Nanobody mutations against ribosomal protein bS6c

The surface this nanobody covers takes in the lysine-bearing end of a helix, the loop that follows it and the nearby N terminus. It belongs to the small ribosomal subunit protein bS6c from Florideophyceae. All structures and binding verdicts here come from computational prediction, and none has been measured.

Target sequence: MFLNTYEIVYILRPNTTEKVNLEIVSEYKNLIKKNGGYDICVQHRGRRHLSYNIKQYYDAIYVQMTFKGNGQMIGMIEKSMKFNEYIIRYLTTRQDKVIEPTITV

Starting nanobody sequence: QVQLQESGGGLVQPGGSLRLSCAASGSTVSDNAMGWYRQAPGKQREPVAISPVNSPPQYAEPVKGRFTISRDNAQNKVYLQMNSLKPEDTAVYYCWLIPDDSDGPSWGQGTQVTVSS

The predicted pose of the binder on its target:
Amino acid sequence: MFLNTYEIVYILRPNTTEKVNLEIVSEYKNLIKKNGGYDICVQHRGRRHLSYNIKQYYDAIYVQMTFKGNGQMIGMIEKSMKFNEYIIRYLTTRQDKVIEPTITV
Amino acid sequence: QVQLQESGGGLVQPGGSLRLSCAASGSTVSDNAMGWYRQAPGKQREPVAISPVNSPPQYAEPVKGRFTISRDNAQNKVYLQMNSLKPEDTAVYYCWLIPDDSDGPSWGQGTQVTVSS
């Protein structure tokens, strides 16, 4: 059993209020914690224009979340995001192979 | 304010067994992910077992088949049954819990397990 660093970038409908945005963040943080994940960091990347429109949306609210977890947690999170009506898209990246061992100092 | 107290460590011969116990207060074990980490001298703390709230437990590869995590919701405790102990299992074992309203895990004080002839 190894815990890996995962990044999930998800985008919300542009009419999503700040209150709803924070509730969604809380929901996914809680799901991670209930499954033993930790080191959860959430970065609100703000509203951005989409390179193409999706169902009449020309922009979206971007949220970046990183945490320590495993593939089972990712499966549960992605299933939940698939059924969340506020989430237009999501993309998960595992970053355990991103760390370059070369340190210049 | 979650408090965790481990017990059950000690000296045991290779091939022996120990049962570690973790008593929780300030949080309910049935509602939270819990687990065990260990730290050998001079090494980083490493995961041993994770017990999610509503999913089967997960184990580190070196302990699969030998260690079993379990819960006693009535006594608000979690256990680690350690069988077929090896010298490389020697470490301080820490219980942890991730509280609902915290940014990270709460840790116990640790219990020493020493496996030696």

Residues are numbered sequentially along each chain, without an antibody numbering scheme. Every mutation is in the binder, and each mutant is built on and compared with the reference, the best design so far. The starting nanobody is the first reference.

1. What verdict would you give I50D, V53T and P99G together for binding the target? Prediction: Strongly unfavourable; binding drops far. In the reference, CDR2 residues Ile50 and Val53 rest against target Met1 and Lys34 respectively, and Val53 also shares a backbone hydrogen bond with that lysine. Pro99 in CDR3 only grazes target Lys33. The mutant cannot be placed reliably. Putting a charge beside a greasy methionine may be costly, as may loosening CDR3 with glycine, but the effects cannot be separated.

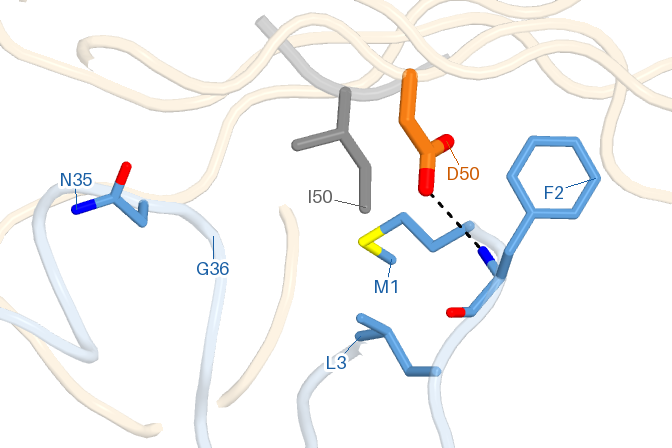
Close-up of I50D near target Met1, Phe2, Leu3, Asn35 and Gly36, with the old side chain gray, the new one orange and target residues blue. Throughout, dashed lines are the polar contacts of just the one model drawn; the description keeps to bonds found in a majority of the models.

2. Do I98L and D100W make this a better binder? Prediction: No, a far worse one. Within CDR3, Ile98 lies against target Lys33 and Gly36, while Asp100 forms a salt bridge with target Lys34 and a backbone hydrogen bond to Lys33. Tryptophan cannot supply that charge pair, and leucine branches differently from isoleucine. Either change could matter, and no dependable bound structure emerges to show which.

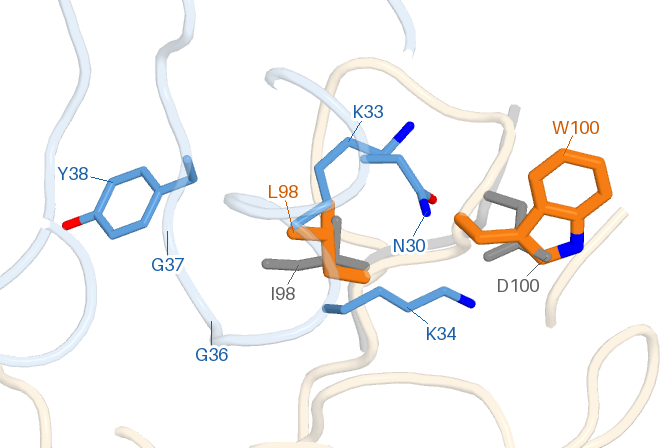
I98L and D100W laid onto the earlier design's pose, near target Lys33, Lys34, Gly36 and Tyr38.

3. With I98V and P105A, does the binder still hold onto the target as well as before? Prediction: Yes, and even better. Val98 keeps the isoleucine's contacts with target Lys33 and Gly36 and adds Tyr38. Further along CDR3, Ala105 settles against that same tyrosine, which proline only brushed, and binder Asp103 gains a salt bridge with target Lys33. The smaller residues may let the loop sit closer, although neither is tested alone. Both mutations are kept in the new reference.

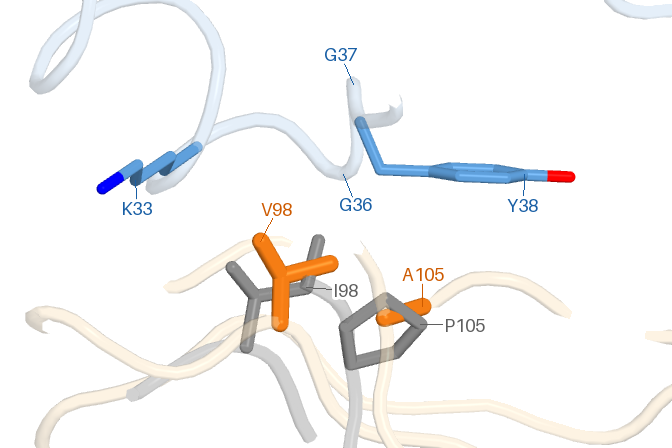
I98V and P105A beside target Lys33, Gly36, Gly37 and Tyr38.

4. Is the mutant carrying V53D, V98Q and D103T better, worse or the same as the reference for binding? Prediction: Much worse. Binder Asp103 is well connected in the reference, pairing with target Lys29 and Lys33, hydrogen bonding backbone to backbone with Asp39 and Ile40, and leaning on Ile40. Threonine removes its charge, while the two valines that rest on target Lys34 and Lys33 turn polar. With no credible pose for the mutant, the loss cannot be assigned to any one change.

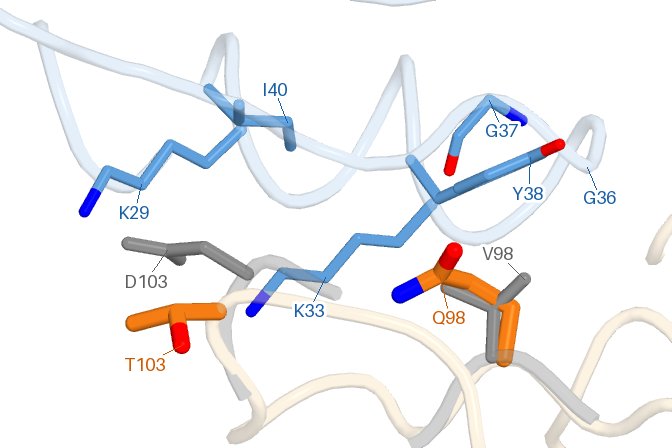
D103T and V98Q laid onto the earlier design's pose, near target Lys29, Lys33, Tyr38 and Ile40.

5. How would you judge V53L with S102A for binding the target? Prediction: Unfavourable; binding goes down. Like the valine, binder Leu53 touches target Lys34 and keeps the backbone hydrogen bond to it. Ala102 in CDR3 likewise retains the serine's backbone hydrogen bond to target Lys33. The unchanged contacts do not explain the decline.

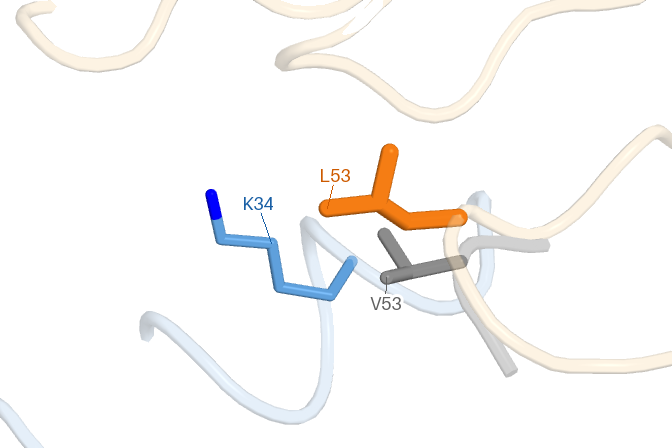
V53L next to target Lys34.

6. Does P99Y improve this binder? Prediction: No, it makes a worse one. Binder Pro99 has only a glancing contact with target Lys33, and the much larger tyrosine achieves no more. The contacts offer no explanation, though proline's ring restricts the backbone and may help hold CDR3 in shape.

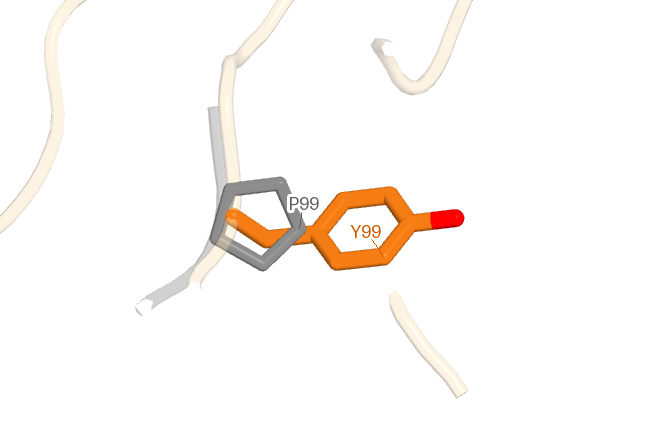
P99Y, with no target residue close enough to be drawn.

7. Does the mutant with I50V, S55N and A105N grip the target as well as the reference does? Prediction: No, far less well. In this reference, CDR2 residue Ile50 skims target Leu3 and Asn35, Ser55 skims Asn35, and Ala105 in CDR3 sits against target Tyr38. The mutant has no trustworthy placement. A larger, polar asparagine may fit poorly where alanine meets the aromatic ring, but the other two mutations could also contribute.

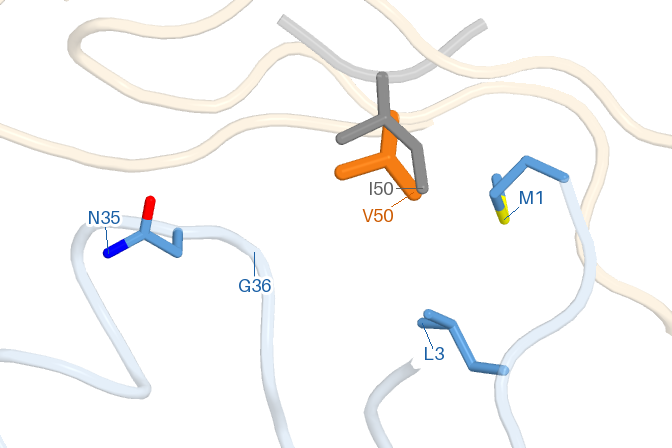
I50V near target Met1, Leu3, Asn35 and Gly36.

8. Can you tell me whether Y59D with D103Y leaves binding better, worse or the same? Prediction: Worse, by a wide margin. Binder Tyr59 in CDR2 has no lasting target contact in the reference, whereas Asp103 forms salt bridges with target Lys29 and Lys33. Replacing that small acid with a bulky neutral ring is the more obvious suspect. This remains an inference, since both positions change and the mutant finds no convincing pose.

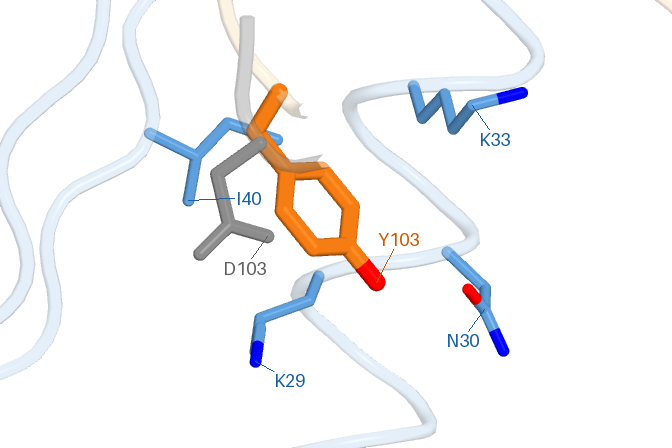
D103Y near target Lys29, Asn30, Lys33 and Ile40.

9. What is your verdict on G104V for binding the target? Prediction: Neutral; binding is about flat. Gly104 in CDR3 lightly touches target Tyr38 and Asp39, and valine makes fuller contact with Asp39. Elsewhere, binder Pro99 gains a backbone hydrogen bond to target Lys33, while binder Pro52 loses its contact with target Asn35. There seems to be room for a side chain here, but the gains and losses may cancel. The reference keeps its glycine.

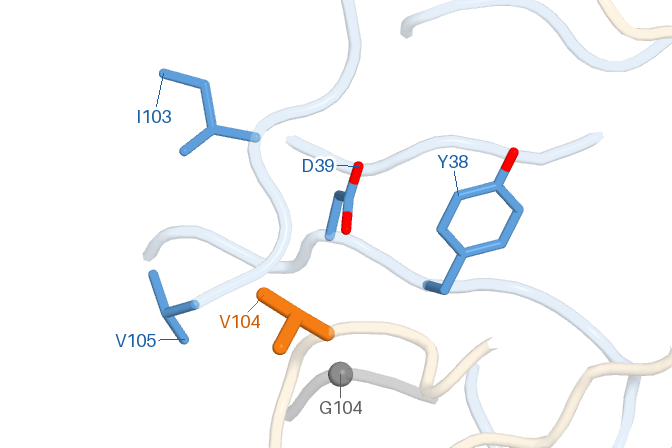
G104V with target Tyr38, Asp39, Ile103 and Val105.

10. Do P52S and Y59F give a better binder? Prediction: No, a worse one. Pro52 in CDR2 rests on target Asn35, whereas serine only grazes Lys34 and Asn35. Phe59 makes a faint contact with target Met1 where tyrosine had no steady one, and binder Ser55 gains a hydrogen bond to target Asn35. These additions apparently do not make up for the proline's fit or stiffness, although Y59F may carry a cost of its own.

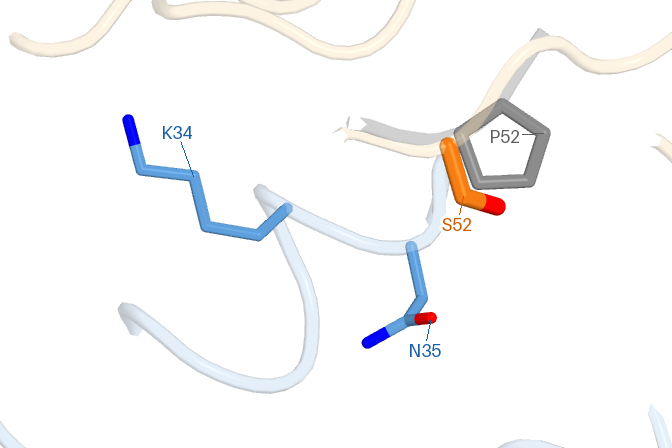
P52S beside target Lys34 and Asn35.

11. After V53E, S102W and A105Y, does the binder hold on as well as before? Prediction: No, it holds on far less well. In the reference, binder Val53 lies against target Lys34, Ser102 makes a backbone hydrogen bond to target Lys33, and Ala105 meets target Tyr38. All three become larger, and no reliable complex results. The two aromatic rings could crowd CDR3, and any attraction between glutamate and lysine does not rescue the combination.

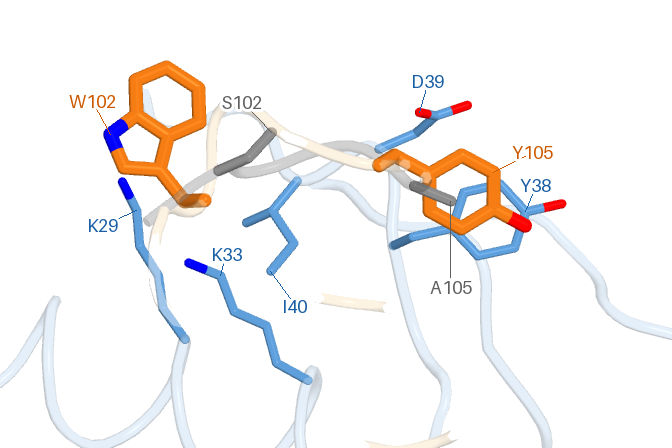
S102W and A105Y laid onto the earlier design's pose, near target Lys29, Lys33, Tyr38, Asp39 and Ile40.

12. Is the G104H mutant better, worse or the same as the reference for binding the target? Prediction: Better. Where glycine only brushed target Tyr38 and Asp39, binder His104 both lies against Asp39 and hydrogen bonds to it. Valine also reached that aspartate without a predicted gain, which suggests that a polar partner matters more than simply filling the space. G104H is carried forward into the new reference.

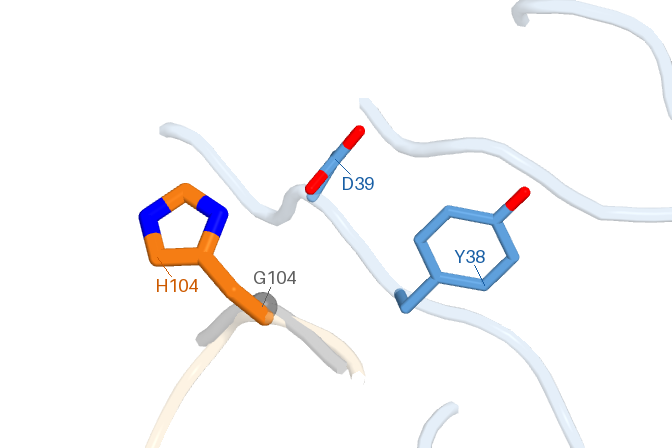
G104H beside target Tyr38 and Asp39.

13. How would you rate D31Y, P99Y and D103F together for binding? Prediction: Very unfavourable; binding falls sharply. In the reference, Asp31 in CDR1 makes a backbone hydrogen bond to target Lys34, Pro99 grazes target Lys33, and Asp103 pairs with target Lys29 and Lys33. The mutant, which cannot be positioned with confidence, removes two acids from a lysine-rich site. It also includes P99Y, already unfavourable by itself, so the lost charges need not be the whole cause.

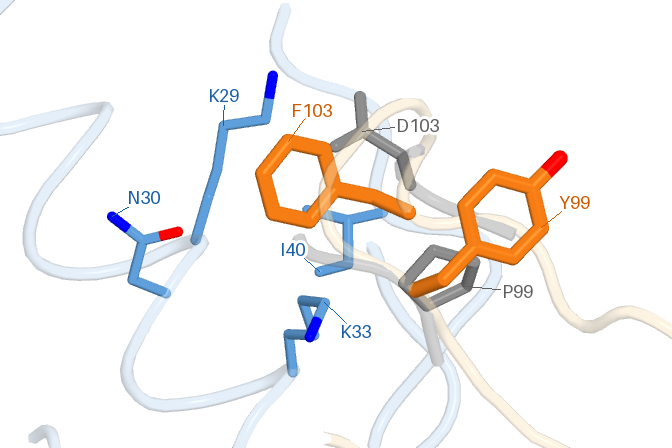
D103F and P99Y, with target Lys29, Asn30, Lys33 and Ile40.

14. Do I50V and P52I make this binder better? Prediction: No, they make it worse. Binder Ile50 contacts target Met1 and Leu3, but the shorter valine has no steady partner. Ile52 still touches target Asn35, as proline did. Nearby, binder Asp31 trades its backbone hydrogen bond to target Lys34 for a salt bridge and close contact. Binder Ala33 leaves that lysine and gains a backbone hydrogen bond with target Lys33, while binder Val53 loses its backbone bond to Lys34. Together, the mutations seem to shift the binder into a less favourable fit.

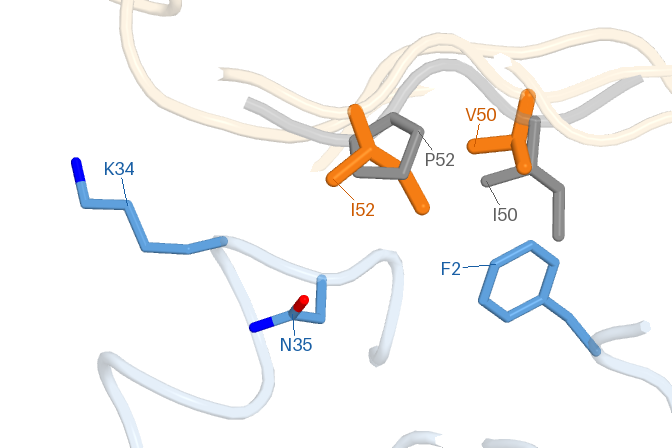
I50V and P52I near target Phe2, Lys34 and Asn35, with the old binder laid onto the new pose.

15. Does the mutant with V53E, Y59K and S102P keep its hold on the target as well as the reference? Prediction: No, its hold is far weaker. Binder Val53 rests on target Lys34, Tyr59 just reaches target Met1, and Ser102 hydrogen bonds through its backbone to target Lys33. The mutations bring two charges into CDR2 and a proline, which lacks a backbone NH and restricts loop shape, into CDR3. Any of them might be disruptive, and there is no dependable pose to decide among them.

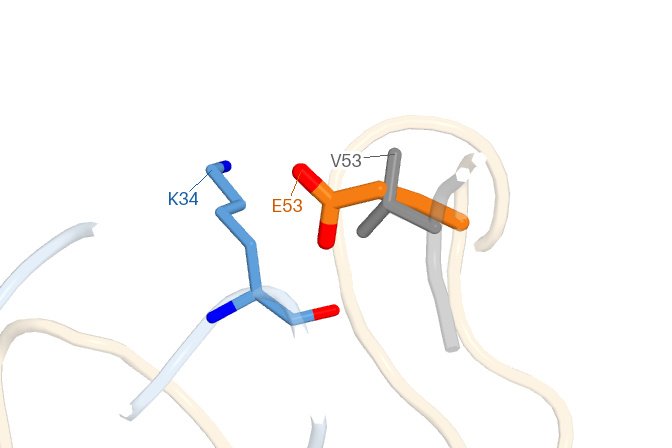
V53E laid onto the earlier design's pose beside target Lys34.

16. Can you tell me whether M34V, S55N and W96V together leave binding better, worse or the same? Prediction: Better. Binder Asn55 hydrogen bonds to target Asn35, where serine only skimmed Asn35 and Met76. Position 34 in the binder's CDR1 has no steady target contact before or after, and Val96 in CDR3 gives up the tryptophan's contact with target Gly36. Binder Val98 picks up Gly36, and framework Trp107 comes against target Tyr38, although binder Tyr37 loses its hydrogen bond to that residue. Amide pairing and repacking may both help. S55N also appeared in the much poorer mutant 7, so it cannot take the credit alone. All three mutations are kept.

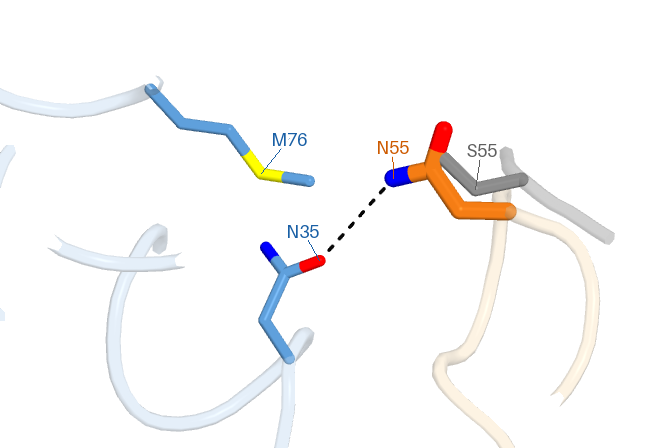
S55N near target Asn35 and Met76.

Mutant 16 is the best design overall, carrying M34V, S55N, W96V, I98V, G104H and P105A. It is predicted to bind far better than the starting nanobody, with moderate confidence in the modelled interface.

Final nanobody sequence: QVQLQESGGGLVQPGGSLRLSCAASGSTVSDNAVGWYRQAPGKQREPVAISPVNNPPQYAEPVKGRFTISRDNAQNKVYLQMNSLKPEDTAVYYCVLVPDDSDHASWGQGTQVTVSS

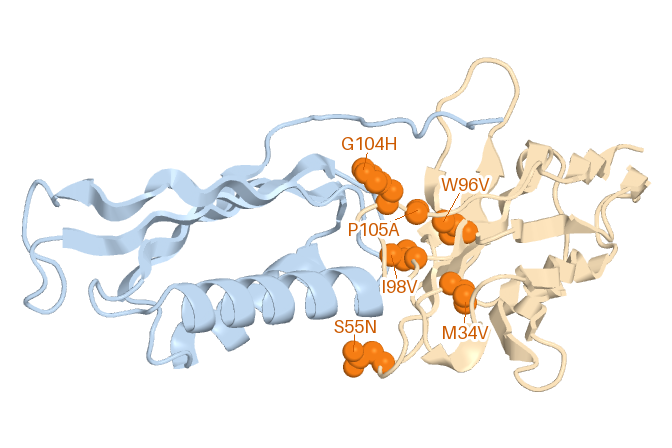
The whole final complex, with the target pale blue, the binder pale orange and side chains that differ from the start as orange spheres.

What does this target want from a binder? The predictions favour an acid at binder position 103, facing target Lys29 and Lys33, and a hydrogen-bonding side chain such as histidine at 104, facing target Asp39. They favour compact nonpolar residues at 98 and 105, around target Gly36 and Tyr38, with Trp107 alongside. In CDR2, the preferred design has Ile50 against target Met1, Val53 against Lys34, Pro52 and Asn55 at Asn35, and Gln58 hydrogen bonded to Asn70 and Gln72. Backbone hydrogen bonds from binder positions 31, 53, 100, 102 and 103 also carry the interface, so loop shape probably matters as much as side-chain chemistry.

The predictions argue against tyrosine in place of binder Pro99. They also disfavour removing Asp103, putting acids at 50 or 53, shortening Ile50, replacing Pro52, and adding large aromatics at 100, 102 or 105, though each of those warnings rests on mutants with several changes at once.